# Designing a nanobody against Methyltransferase type 11

Target sequence: MVEIFKTDISTEKEAKKVKRKLENLFPDYKINFDLEDCDNILRLENNYIDISLVISVLTEHKIEWLGD

Starting nanobody, numbered sequentially like the target: QVQLQESGGGLVMTGGSLRLSCAVSGRTDDNYNDAWFRQAPGKEREFVSGMKVKYGLTYSADSVKDRFTISRDKTKNTVYLQMNSLKPEDTAVYYCAAGRNVPFDYSRPVDAYKYWGQGTQVTVSS

Folding the sequences together gives this model.
Amino acid sequence: MVEIFKTDISTEKEAKKVKRKLENLFPDYKINFDLEDCDNILRLENNYIDISLVISVLTEHKIEWLGD
Amino acid sequence: QVQLQESGGGLVMTGGSLRLSCAVSGRTDDNYNDAWFRQAPGKEREFVSGMKVKYGLTYSADSVKDRFTISRDKTKNTVYLQMNSLKPEDTAVYYCAAGRNVPFDYSRPVDAYKYWGQGTQVTVSS
């Protein structure tokens, strides 16, 4: 499954920090940022993705899940 | 240049269904927001449904979200609007539109969309 988030993470430096944090917490997730998109997209891919947990570990940022 | 052409409009009875098509050409990447707007006589053009193409994310106006569905066929470069449970108040000219890098939360403003089709008439009778 693939889940898409809008974020306030707008720099490569901050995106790399957050990606590393998420990789440590969710080692099986494929994690990518698209900072060319004006919504500063965070893309997660795995068989299962815990949306609530992802949001809860990124409390330093404004993260909006763009799923149903 | 990006070009949009609507088709599939017509006359339909209340409670009926129609599927609108928007053929898209001249596009070299998927960094677009595609949308359907409609304009009834004497009213301003209003947002109906939209899509962030790169991610397949969709969004619809509250008045139609349980009746209308936007979709895309990537192989045909065609955007669809499936309209079900049609009501007389859905009578309008329907336009497809496209804009680059439109914010998901702000996909409704008409001026965010640079490219427009010529429109297709949908008439819903009693």

Every structure and binding effect described here is a computed prediction, not a measurement.

## CDR2 and CDR3 at the target's strands and loops

Q: What happens when the binder changes Y to L at position 55 and F to R at position 104?

A: The variant underperforms the starting design in silico and cannot be placed reliably. In CDR2, Y55 lies against target I4, D34 and I41 and hydrogen-bonds to D34. In CDR3, F104 rests on target L66. Removing both rings probably costs nonpolar contact, though neither mutation is tested alone.

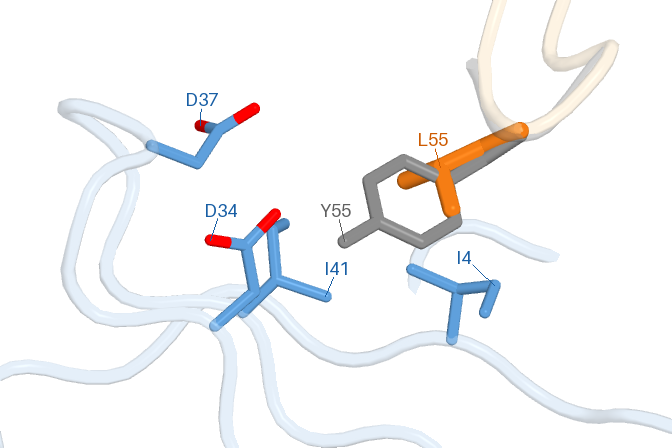
Y to L at position 55, overlaid on the earlier pose near target I4, D34, D37 and I41, with the old side chain gray, the new one orange and target residues blue. Only one of the repeated predictions is pictured each time, with dashes for its possible hydrogen bonds; a bond that most other predictions lack is treated as absent in the text.

Q: What about F to Y at position 104 with D to E at position 111?

A: This variant matches the starting design in silico, so neither mutation is kept. Like phenylalanine, Y104 rests on target L66 and makes a backbone hydrogen bond to target D39. Binder position 111 has no lasting contact in either form.

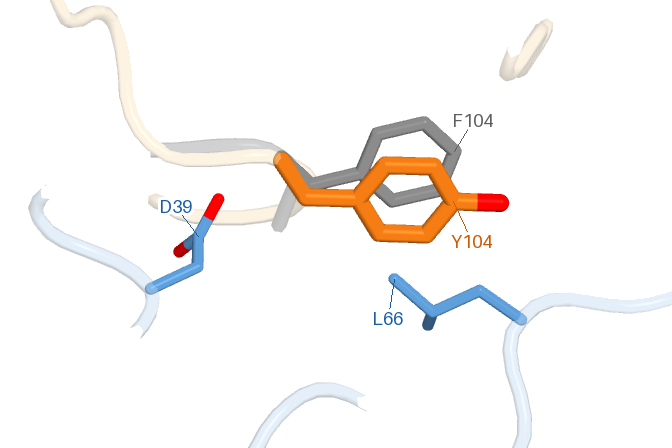
F to Y at position 104, beside target D39 and L66.

Q: And F to Y at position 104 with S to A at position 107?

A: Computed performance again stays about level, and the starting design remains. Y104 preserves the same contacts, while neither S107 nor A107 steadily engages the target. The ring's added hydroxyl appears to be tolerated.

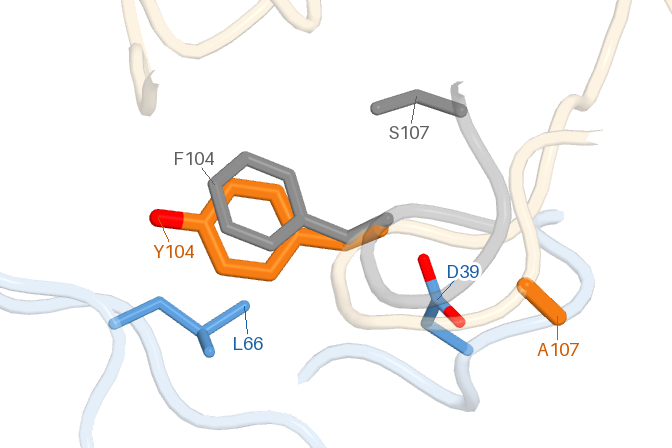
F to Y at position 104 and S to A at position 107, with target D39 and L66.

Q: How does Y to F at position 55 fare with F to Y at position 104?

A: The pair outperforms the starting design in silico and becomes the best design so far. F55 gives up the hydrogen bond to target D34 but still lies against I4, D34 and I41, and now also D37. Y104 keeps the old contacts, and binder K54 gains a salt bridge to target E36. Earlier Y104 variants were neutral, which hints that F55 helps, perhaps because a nonpolar ring suits the isoleucines.

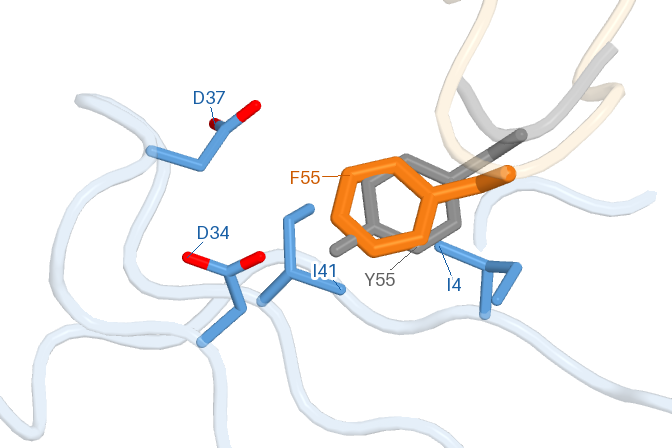
Y to F at position 55, among target I4, D34, D37 and I41.

## CDR3 along the acidic loop

Q: What follows from V to G at position 102 and Y to F at position 104?

A: In silico, the variant underperforms the best design so far by a wide margin, with no dependable pose. Binder V102 only grazes target C38 and D39, and F104 was compatible with docking before. Glycine may make CDR3 too flexible, but the pairing leaves that unproven.

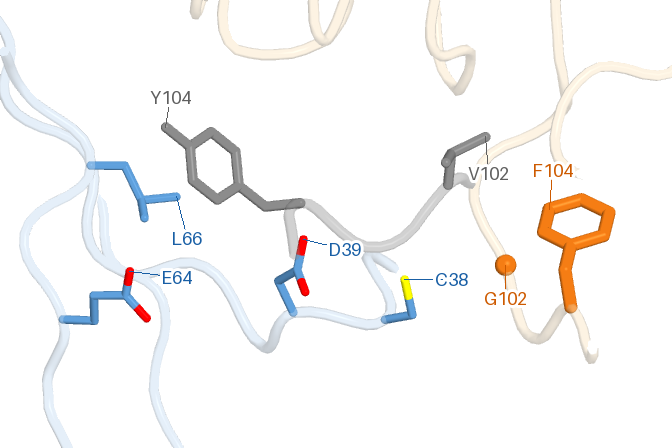
V to G at position 102 and Y to F at position 104, overlaid on the earlier pose with target C38, D39, E64 and L66.

Q: What does N to L at position 101 do alone?

A: It severely underperforms in silico, leaving the pose uncertain. Binder N101 hydrogen-bonds to the backbone of target E36 and C38 and nestles against D37 and C38. Leucine is similar in size, but its side chain cannot form hydrogen bonds, so this polar grip on the loop probably matters.

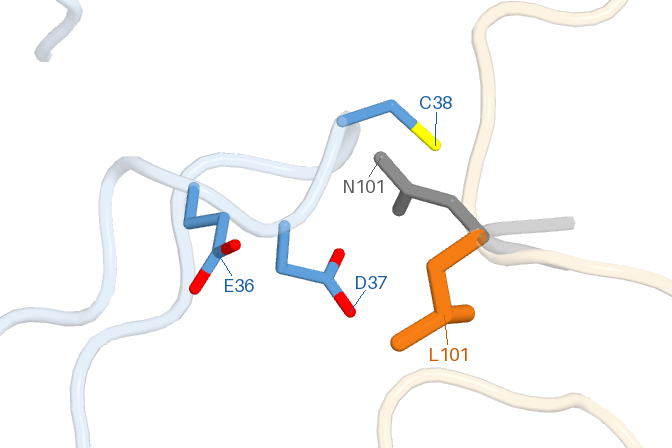
N to L at position 101, overlaid on the earlier pose beside target E36, D37 and C38.

## CDR1 and the aromatic contacts

Q: What results from N to R at position 31 and G to D at position 56?

A: The variant outperforms the best design so far in silico, and both mutations carry forward. In CDR1, N31 merely brushes target E36 and D37, whereas R31 forms salt bridges with D34 and E36 and leans on E36. Binder K54 loses its bridge to E36, and binder K52 settles against target D39. A long, positive side chain suits this acidic patch and plausibly explains the gain, although D56, which has no steady contact, could contribute indirectly.

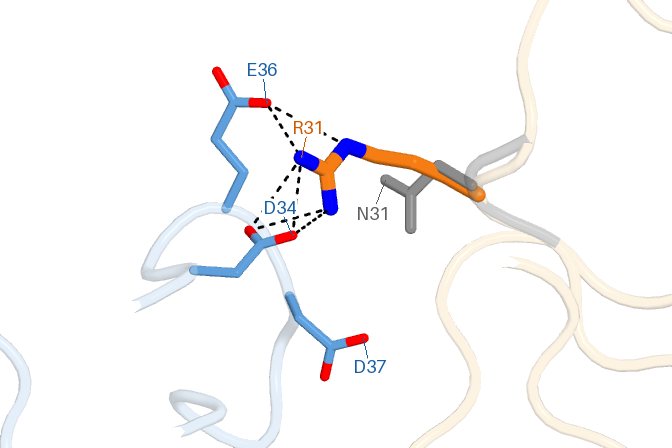
N to R at position 31, near target D34, E36 and D37.

Q: How does Y to W at position 104 perform by itself?

A: It underperforms in silico and is dropped. W104 retains the backbone hydrogen bond to target D39 and the contact with L66, while binder K52 stops nestling against D39. The larger ring may fit less comfortably in this design, but the contacts give no clear cause.

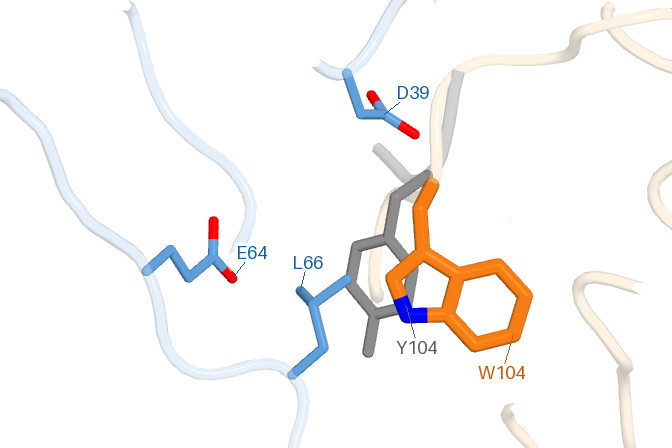
Y to W at position 104, with target D39, E64 and L66.

Q: What if the binder takes R to G at position 31 and F to Y at position 55?

A: This pair underperforms the best design so far in silico. Y55 restores the hydrogen bond to target D34, and binder K52 gains contact with target D37, but G31 has no side chain to bridge to D34 and E36. Losing those salt bridges is a likely cost, though the tyrosine may share responsibility.

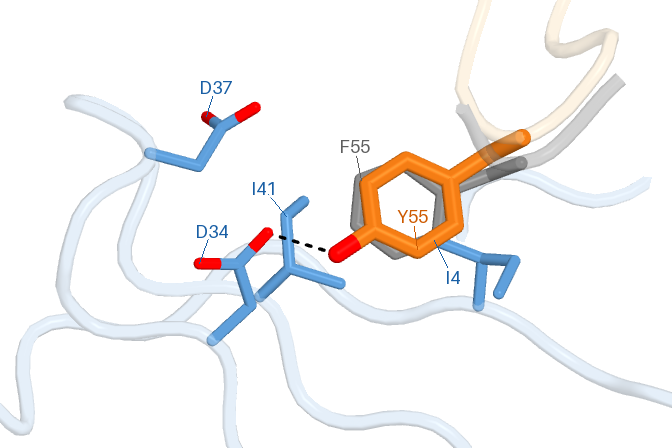
F to Y at position 55, among target I4, D34, D37 and I41.

Q: What comes of N to S at position 33 with Y to W at position 104?

A: In silico, the combination underperforms and is set aside. Binder position 33 makes no persistent contact either way, and W104 still meets target D39 and L66. The result echoes tryptophan alone, and the contacts do not explain it.

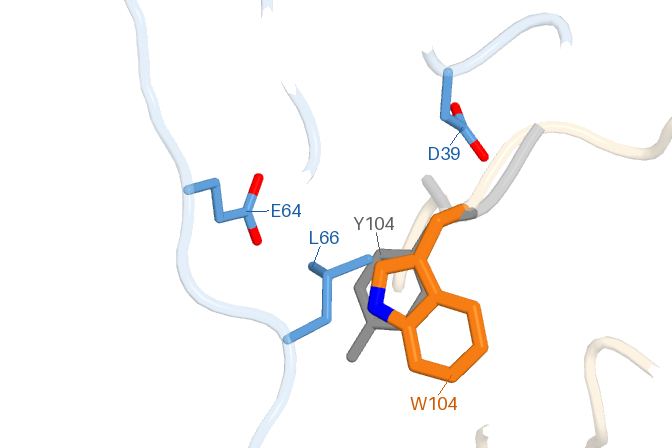
Y to W at position 104, alongside target D39, E64 and L66.

Q: How do F to R at position 55 and P to Y at position 103 fare?

A: They underperform drastically in silico, and no reliable complex emerges. Arginine puts a charge where F55 covers target I4 and I41. Tyrosine replaces the compact, rigid P103 that sits against target C38. Either change could upset the fit.

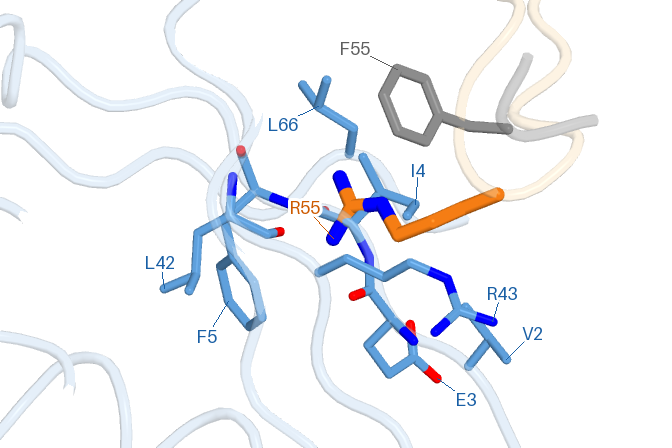
F to R at position 55, overlaid on the earlier pose with target V2, E3, I4, F5, L42, R43 and L66.

Q: And F to R at position 55 with Y to Q at position 104?

A: This variant also underperforms heavily in silico, without a trustworthy pose. Polar side chains replace the rings facing target I4, I41 and L66. Despite the acidic residues nearby, these spots seem to favor nonpolar surface, though the two effects cannot be separated.

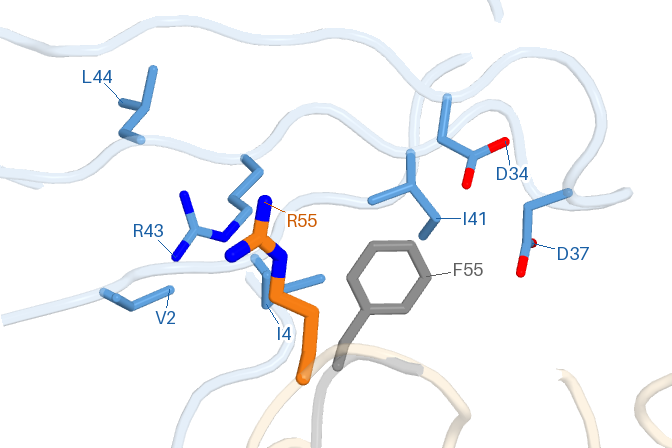
F to R at position 55, overlaid on the earlier pose with target V2, I4, D34, D37, I41, R43 and L44.

## CDR3 and CDR2 in and around the contact surface

Q: What is the effect of P to R at position 109?

A: The mutation outperforms the best design so far in silico and is kept. Neither residue holds a steady target contact, and binder K52 no longer nestles against target D39, so the contacts do not account for the gain. Added positive charge near an acidic target, or altered CDR3 flexibility, might contribute.

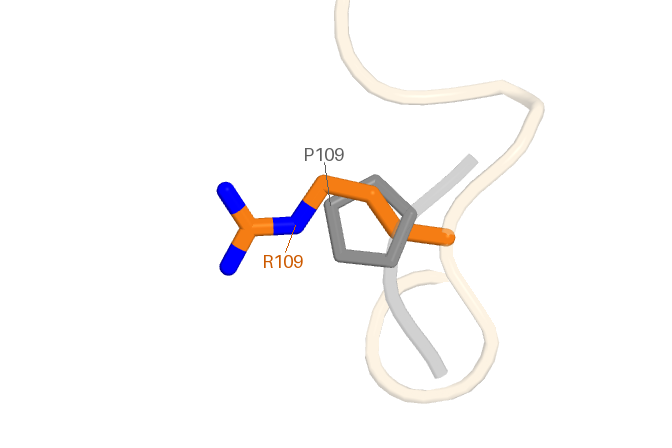
P to R at position 109, with no target residue close enough to be drawn.

Q: What about T to S at position 58 with P to V at position 103?

A: The variant greatly underperforms in silico, and its placement is uncertain. Binder T58 only skims target D68, whereas P103 sits against target C38. Both variants that replace this proline fare badly, suggesting that it shapes CDR3, but each carries another mutation.

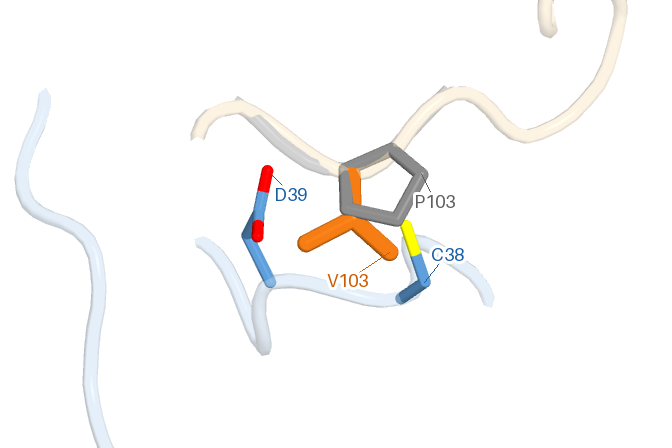
P to V at position 103, overlaid on the earlier pose beside target C38 and D39.

Q: What happens with Y to W at position 104 and Y to S at position 106?

A: Together they outperform the best design so far in silico, and both are adopted. W104 keeps the contacts with target D39 and L66, and binder position 106 has no steady contact before or after. Binder K52 loses its salt bridge to D39 but meets target I41, while binder F55 reaches target R43. Since tryptophan underperformed earlier, context seems to matter: the smaller S106 may make room for it, or the now-present R109 may alter the loop.

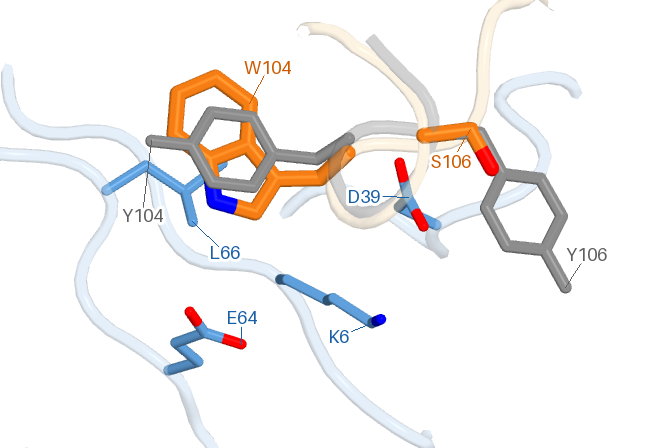
Y to W at position 104 and Y to S at position 106, with target K6, D39, E64 and L66.

Q: How do L to I at position 57 and D to H at position 105 perform?

A: In silico, they underperform by a large margin. Binder L57 spans target I4 and L66, but I57, branched nearer the backbone, reaches only I4. Binder D105 forms a salt bridge with target K6 despite the like-charged E64 nearby; H105 hardly meets K6. Binder K52 gains contact with I4, but F55 loses target D34 and N101 loses its hydrogen bond to the target's E36 backbone. Either mutation could drive these wider shifts.

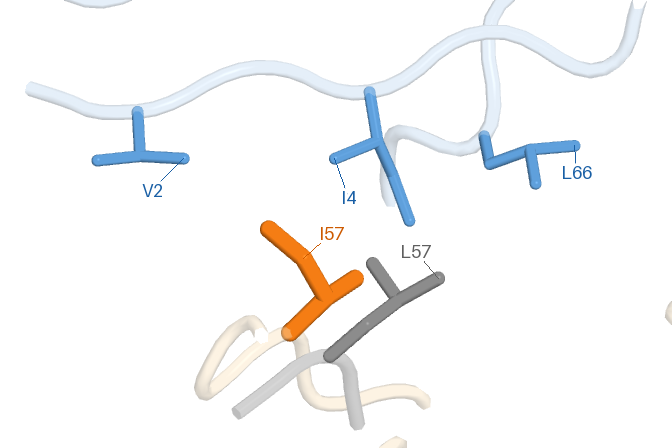
L to I at position 57, with target V2, I4 and L66.

## What this target wants

The best design overall carries R31, F55, D56, W104, S106 and R109. It far outperforms the starting design in silico, with a confidently predicted interface.

Final sequence: QVQLQESGGGLVMTGGSLRLSCAVSGRTDDRYNDAWFRQAPGKEREFVSGMKVKFDLTYSADSVKDRFTISRDKTKNTVYLQMNSLKPEDTAVYYCAAGRNVPWDSSRRVDAYKYWGQGTQVTVSS

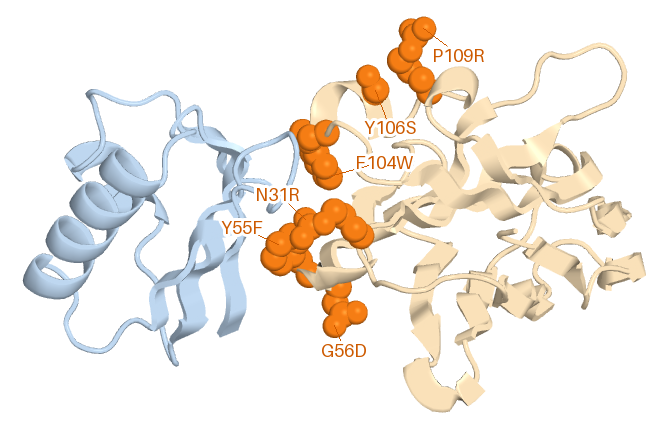
The final complex, with the target pale blue, the binder pale orange and side chains that differ from the start as orange spheres.

The predictions favor positive side chains facing the target's acidic residues: binder R31 at D34 and E36, K52 at D37, and K54 at D34. They also favor nonpolar cover, with binder F55 over target I4 and I41, L57 across I4 and L66, and an aromatic residue at position 104 on L66. Tryptophan there is favored only in the design that also has S106 and R109.

Along the target's loop, the predictions favor binder N101 for hydrogen bonds to the backbone and P103 against C38. Binder D105 supplies an opposite charge for target K6, and R109 helps without steady contact.

The clearest change to avoid is leucine at position 101. On the weaker evidence of paired mutations, the predictions also disfavor removing the rings at 55 and 104, replacing P103, putting glycine at 31 or 102, and combining I57 with H105.